# Minibinder design against a bacterial phosphoesterase

Target, a bacterial phosphoesterase: MKAGILSDSHDNAAAVASALERFRAEGVGVILHLGDVCTPSVLAGYRETGIPFLAVFGNNDYDRGGLQEATGGAFRQGPRIEEVAGRKVLMAHTFEELQPELSGRGRFDLVLFGHTHRPLTMRVGKALVLNPGESCGFLRGKHTCAIVDLDTMEPRILELPVAEASPSPASARSPGDSRRM

Starting minibinder: MKKLVDILKTFSKKELALLAELATAKPSERKKIAKKLKKKFPEFDYDEFLMLATFVVAGGNGDSDDDFFIQ

In silico complex, binder last:
């Protein structure tokens, strides 16, 4: 089974639509959204894919009720632990939310966070640590998502073709989205 | 894809000690410690420093996860 992973959509409906099209074409069996959607209508196309959807809230996801309504209750406050195709998945919007679970005795196959808008893949023992980057393209100038083959644990960061206007200014920033650390 | 150990090879002993301090610090203290690391590694974000710090400490406890220990 393949997991399709995106984050930091920041009201960019065209970018989310592009990610969903790519996930469908790649035969993705589950979609994981790491937060900062922000407006529920951005997710309008996910139901038509027929692909199961799991998500965590980001720091700019103020309309939590609307997000739950749009997805049939697919959102949780991070940190979130799921078993997907026999893999133990830990996900949250920020790495700070993940830190207590990782400092404990918990072992995970896939560790997911967003917030930085920066794509990252890193192997730590058996674990794959991944940030899909921003789907919105506002902060880093590229629209990205990720696909993970859950049988092999091999990741791919994907650049999405998106033809749209500038990103939404109202929800584009987060505490950790400076161009430098 | 890079391994944690390869990233940490670019850190001095003082910078590795700052990562260890970051991992054990109270949440309210973490941003201050990360600012010291930011001076040397301006390309890393706070969450990325916290990630490195967290796995450095977790790796010190593991039996089967030796490839993320600090060299």
């Amino acid at each position: 089974m393949k997991a399709g992973i995106l984050s930091d959509s920041h009201d960019n409906a065209a970018a989310v639509a592009s990610a969903l099209e790519r996930f469908r074409a790649e035969g993705v069996g589950v979609i994981l959204h790491l937060g900062d959607v922000c407006t529920p209508s951005v997710l309008a196309g996910y139901r038509e894919t027929g692909i199961p959807f799991l998500a965590v809230f980001g720091n700019n996801d103020y309309d939590r009720g609307g997000l739950q309504e749009a997805t049939g209750g697919a959102f949780r406050q991070g940190p979130r632990i799921e078993e997907v195709a026999g893999r133990k998945v830990l996900m949250a919007h920020t790495f700070e939310e993940l830190q207590p679970e990782l400092s404990g005795r918990g072992r995970f196959d896939l560790v997911l966070f967003g917030h930085t808008h920066r794509p990252l893949t890193m192997r730590v023992g058996k674990a794959l640590v991944l940030n899909p980057g921003e789907s919105c393209g506002f902060l880093r100038g590229k629209h990205t998502c990720a696909i993970v083959d859950l049988d092999t644990m091999e990741p791919r960061i994907l650049e999405l073709p998106v033809a749209e206007a500038s990103p939404s200014p109202a929800s584009a920033r987060s505490p950790g989205d400076s161009r430098r650390m | 894809m890079k391994k944690l150990v390869d990233i940490l090879k670019t850190f001095s002993k003082k910078e590795l000690a700052l990562l260890a301090e970051l991992a054990t610090a109270k949440p309210s203290e973490r941003k201050k410690i990360a600012k010291k690391l930011k001076k040397k590694f301006p390309e890393f974000d706070y969450d990325e420093f916290l990630m490195l710090a967290t796995f450095v400490v977790a790796g010190g406890n593991g039996d089967s996860d030796d490839d993320f220990f600090i060299q």

All structures and changes in binding described here came from computational prediction, not from experiments.

## Helix 4 against the target's F95

Step 1 made the substitution M51Q in the binder's fourth helix, and predicted affinity fell sharply. M51 had rested on a hydrophobic patch formed by the target's F95, F113, L120 and M122. With glutamine there, no reliable model of the complex emerged. Glutamine is close to methionine in length, but its polar amide would probably give up water among these side chains without finding hydrogen-bond partners.

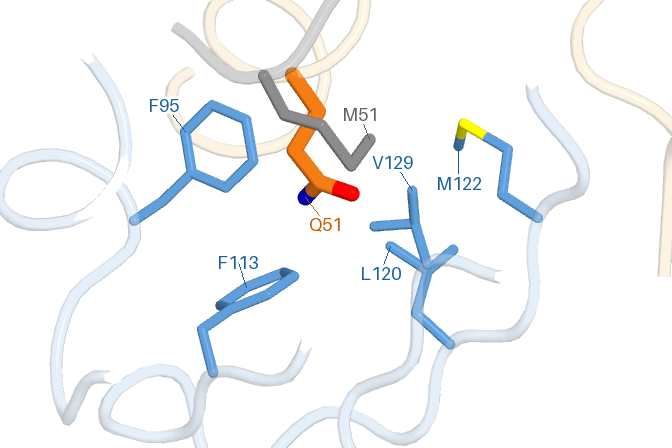
M51Q near the target's F95, F113, L120 and M122, with the old side chain in gray, the new one in orange and target residues in blue. These views use one predicted model apiece and draw its polar contacts as dashes; the text goes by what most predictions agree on, which may be fewer bonds.

In step 2, D47R ranked far worse than the starting design. D47, one turn earlier in the same helix, had hydrogen-bonded to the backbone of the target's F95 and lain against F95 and T116. The arginine variant could not be placed on the target with confidence. A long, positively charged side chain may have been hard to fit so close to the target's main chain.

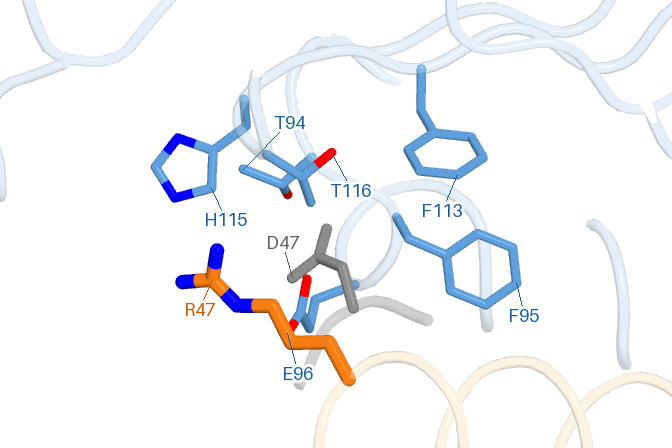
D47R with the target's F95, E96, H115 and T116.

Step 3 tried D47Q at the same position, and predicted affinity increased. Q47 kept the aspartate's contacts, added a hydrogen bond to the backbone of the target's E96 and came to rest against H115 as well. Glutamine is one carbon longer and uncharged, which plausibly let it reach further along the backbone without bringing a negative charge near E96. This design became the running best.

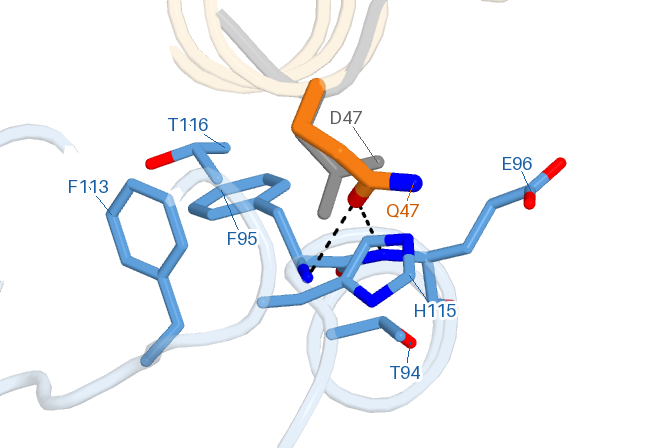
D47Q with the target's F95, E96, H115 and T116.

## The binder's two ends and the strand around R123

Step 4 combined L4F/F69R, and the modelled interaction got stronger. In helix 1, F4 took over the leucine's contacts, lying on the target's M122 and V124 and keeping a main-chain hydrogen bond with R123. In the C-terminal loop, F69 had touched the target's G125, whereas R69 found no lasting partner. Elsewhere, the binder's T54 gained a hydrogen bond to the target's Q99, and its Y46 stopped packing against E96.

The larger ring at position 4 may have covered the strand better, or arginine may have suited an exposed position. Neither substitution was tested alone, so the credit could not be divided. Both were carried forward.

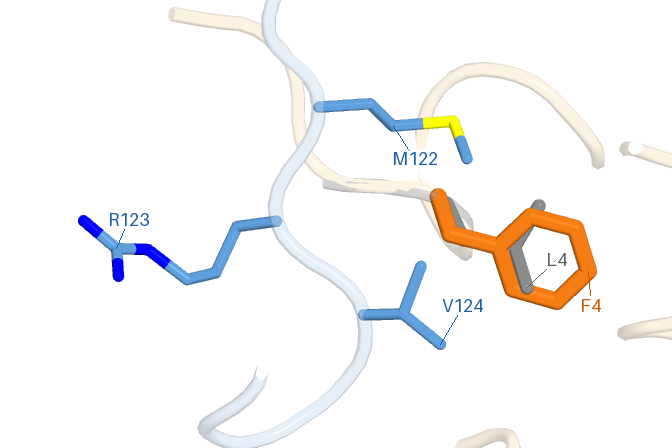
L4F with the target's M122, R123 and V124.

With D67T in step 5, predicted affinity was essentially unchanged. D67, also in the C-terminal loop, had made no consistent contact, and threonine only grazed the target's V124 and G125. The neighbouring binder residue F68 picked up a contact with the target's L102. These peripheral changes apparently counted for little, and D67 was retained.

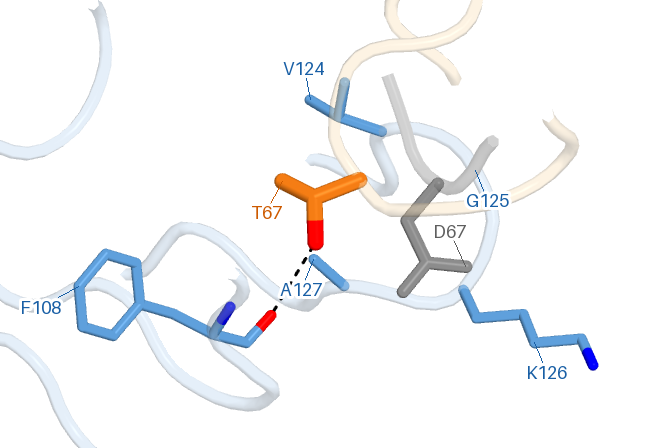
D67T near the target's V124 and G125.

## Helix 4 and its flanks

Step 6, T54I, was predicted to weaken binding greatly. In helix 4, T54 had sat against the target's F95, Q99 and L102 and hydrogen-bonded to Q99. Isoleucine instead met F95, F113, M122 and V129, and the binder shifted on the target. The binder's Y46 lost its hydrogen bond to E96, D45 came off T116, and L50 came off Q99. Replacing the hydroxyl with a larger nonpolar group seems to have drawn this position toward the hydrophobic patch at the expense of the polar edge.

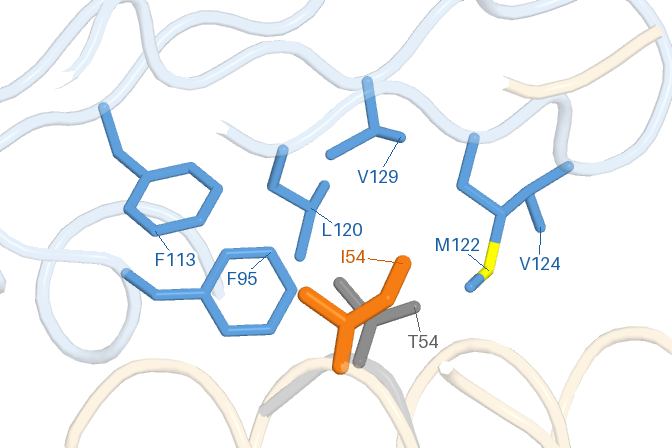
T54I with the target's F95, F113, M122 and V129, the old binder being laid onto the new pose.

Predicted affinity decreased with M51L in step 7. Leucine still touched the target's F95, F113 and M122, but no longer reached L120. The binder's F55 also lost contact with M122, and its R69 came close to the target's R107, another positive charge. Leucine is hydrophobic, but being shorter and branched it probably fitted the patch less well than the flexible methionine.

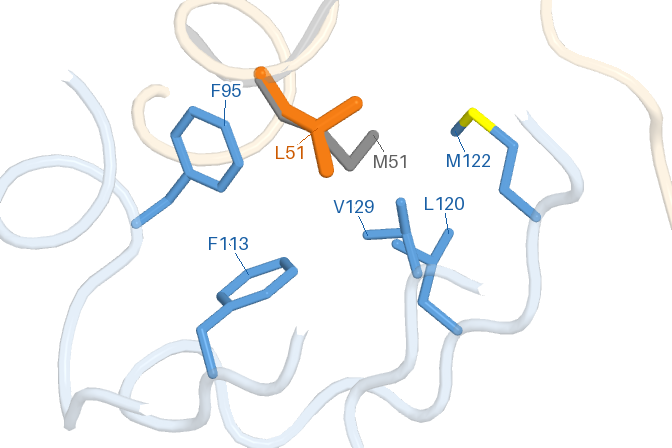
M51L with the target's F95, F113, L120 and M122.

Step 8 introduced K38R in helix 3, and the design ranked about level with the running best. Neither lysine nor arginine made sustained contact with the target. Exchanging one positive side chain for another away from the contact surface would be expected to do little, and the substitution was not kept.

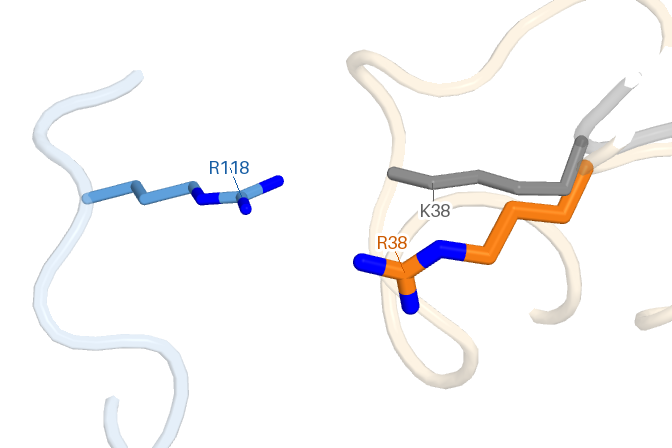
K38R and the target's R118.

L50M, in step 9, caused a steep fall in predicted affinity. In helix 4, L50 had packed against the target's E96 and Q99, and the methionine variant gave no dependable binding arrangement. There were thus no new contacts to explain so large an effect from a conservative exchange. One possibility is that leucine's compact, branched shape helped to seat the helix.

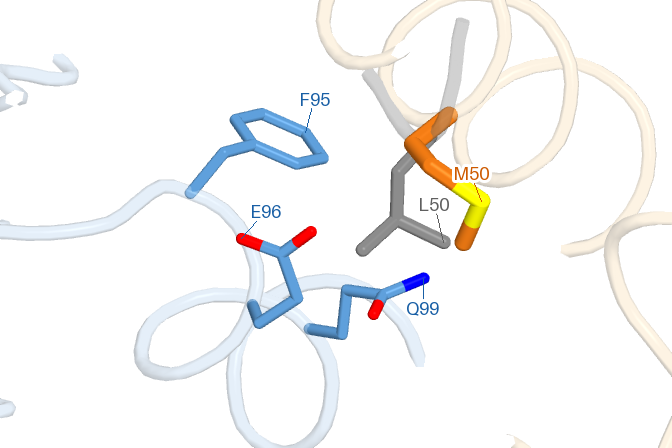
L50M with the target's F95, E96 and Q99.

In step 10, Q47F made the modelled interaction much weaker. The ring lay against the target's E96, H115 and T116, but lost contact with F95 and could not replace glutamine's hydrogen bonds to the target backbone. The binder's R30 lost its salt bridge with E96 and its hydrogen bond to Q99, while D45 exchanged its contact with T116 for a salt bridge with R118. Taken with the arginine result, this suggested that position 47 needed a polar side chain of modest size.

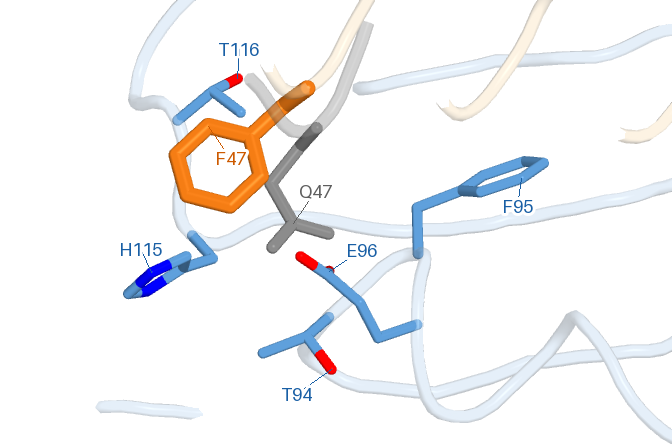
Q47F with the target's F95, E96, H115 and T116.

Step 11 tested F55Y, further along helix 4, and it ranked worse. Tyrosine touched the same target residues as phenylalanine: F95, L102, M122, V124 and V129. The binder's Y46 regained its packing against E96, but its F68 lost contact with V124. The contacts gave no clear cause, although the added hydroxyl may have been poorly accommodated in such nonpolar surroundings.

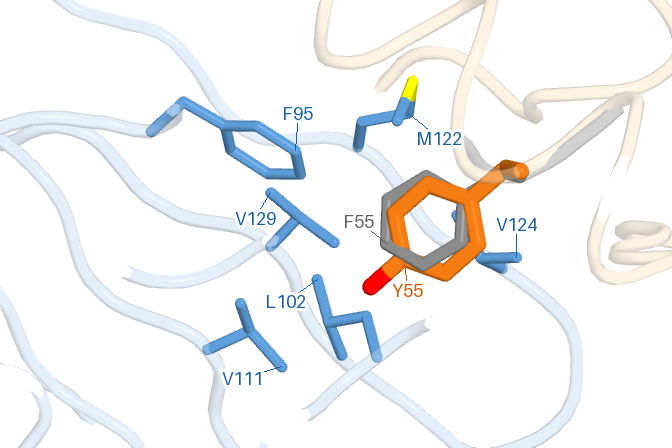
F55Y with the target's F95, L102, M122, V124 and V129.

## The loops facing T116, R118 and R123

Step 12 paired E43Q/D45S in the loop leading into helix 4, and predicted affinity fell. Position 43 kept its hydrogen bond to the target's R118, which was made through the backbone. D45 had packed against the target's T116, while the smaller serine merely brushed T116 and M181. The pair also removed negative charge near R118. Looser packing or reduced electrostatic attraction could have been responsible, and this step did not separate the two substitutions.

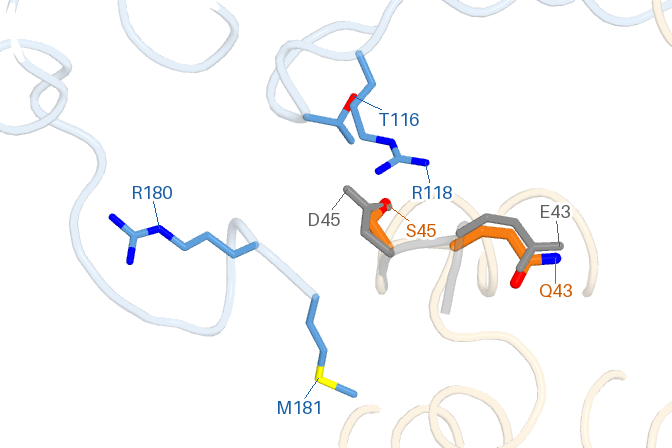
E43Q/D45S with the target's T116, R118 and M181.

Predicted affinity rose in step 13 with K3Y, in the binder's N-terminal loop. K3 had made only glancing contact with the target's M122 and R123, whereas tyrosine packed against R123. An aromatic ring can lie along an arginine side chain, and it avoids the like-charge repulsion of lysine. The adjacent binder residue K2 gained a main-chain hydrogen bond with T121 and a contact with M122, suggesting that the segment had settled more closely on the target strand.

In helix 4, Y46 again packed against the target's E96, and T54 lost its hydrogen bond to Q99. The Y3 design became the running best.

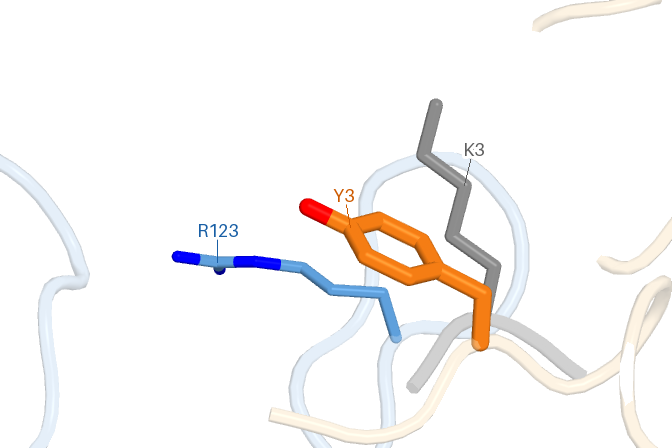
K3Y with the target's R123.

## Position 51 and the hydrophobic patch

Step 14 applied D45S/M51L to that design, and it ranked far worse. S45 hardly touched the target's T116, and L51 exchanged methionine's contact with L120 for one with V129. The binder moved on the target, its Y46 losing both the hydrogen bond and the packing with E96, and its T54 leaving Q99. Altering the helix's lead-in loop and its central hydrophobic contact together may have left it less firmly positioned.

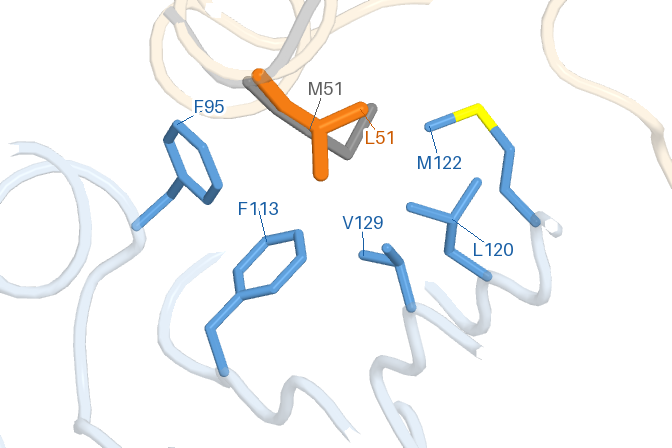
M51L with the target's F95, F113, L120, M122 and V129.

Step 15 made M51L alone, and predicted affinity decreased, though less than with the pair. Leucine again reached the target's V129 but missed L120. The binder's F55 lost contact with M122 and its E48 no longer packed against R118, while T54 recovered its hydrogen bond to Q99. This agreed with step 7 and implied that D45S had deepened the loss in step 14, at least in combination with leucine.

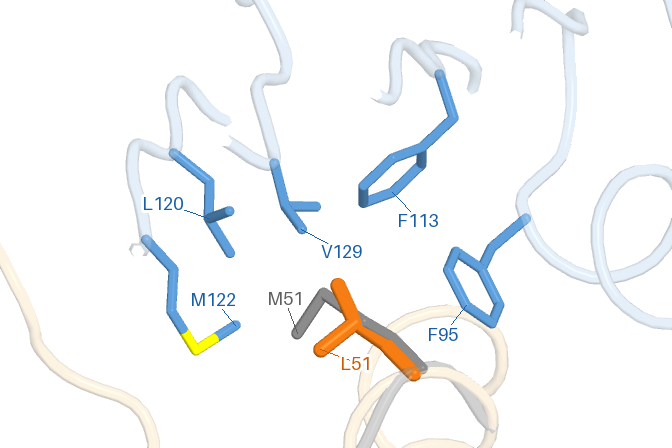
M51L with the target's F95, F113, L120, M122 and V129.

In step 16, M51I was predicted to weaken binding substantially. Isoleucine touched all of methionine's target partners, including L120, and added V129, but the binder sat in a different position. Its M1 came away from the target's T121, M122 and L128, while D6 gained a hydrogen bond to the backbone of G125 and L8 met V124. Reaching L120 was therefore not sufficient. Methionine's unbranched chain probably mattered because it filled the patch without displacing the rest of the binder.

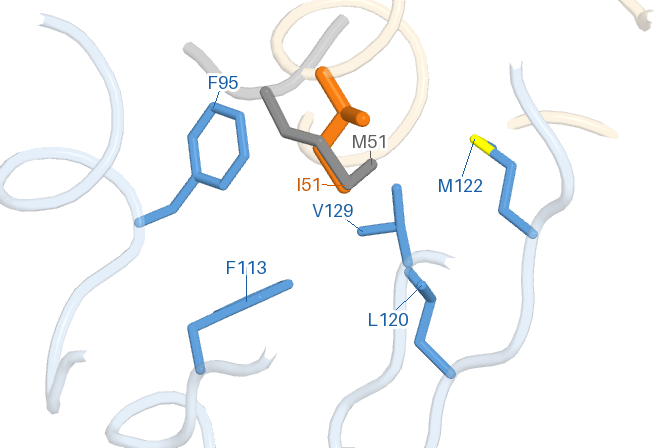
M51I with the target's F95, F113, L120, M122 and V129.

## The interface as a whole

The best design was the one from step 13, carrying K3Y/L4F/D47Q/F69R. It ranked far better than the starting design, and its interface was predicted with confidence.

Final design: MKYFVDILKTFSKKELALLAELATAKPSERKKIAKKLKKKFPEFDYQEFLMLATFVVAGGNGDSDDDFRIQ

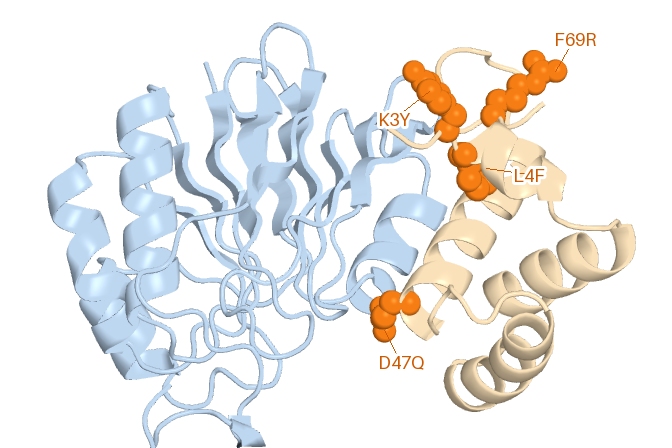
The whole final complex, with the target in pale blue, the binder in pale orange and the side chains that differ from the start as orange spheres.

The predictions favored a binder whose helix 4 covered the target's hydrophobic patch around F95, F113, L120 and M122 with closely fitting side chains. That meant flexible methionine at binder position 51 and phenylalanine at 55, with leucine at 50 and the small, polar threonine at 54 toward the Q99 edge. At position 47, glutamine was preferred, bonding to the backbone of the target's F95 and E96. Around it, the binder's R30 and Y46 engaged E96, D45 rested on T116, and E48 paired with R118.

Along the target's T121 to V124 strand, the models favored main-chain pairing with the binder's N-terminus and tyrosine at position 3 against R123. Phenylalanine at 4 was compatible, though supported only together with F69R. The substitutions tried at positions 38 and 67 made little difference.

The changes to avoid, according to these predictions, were polar or branched residues at 51, arginine or phenylalanine at 47, methionine at 50, isoleucine at 54, tyrosine at 55, and removal of both acidic side chains at 43 and 45.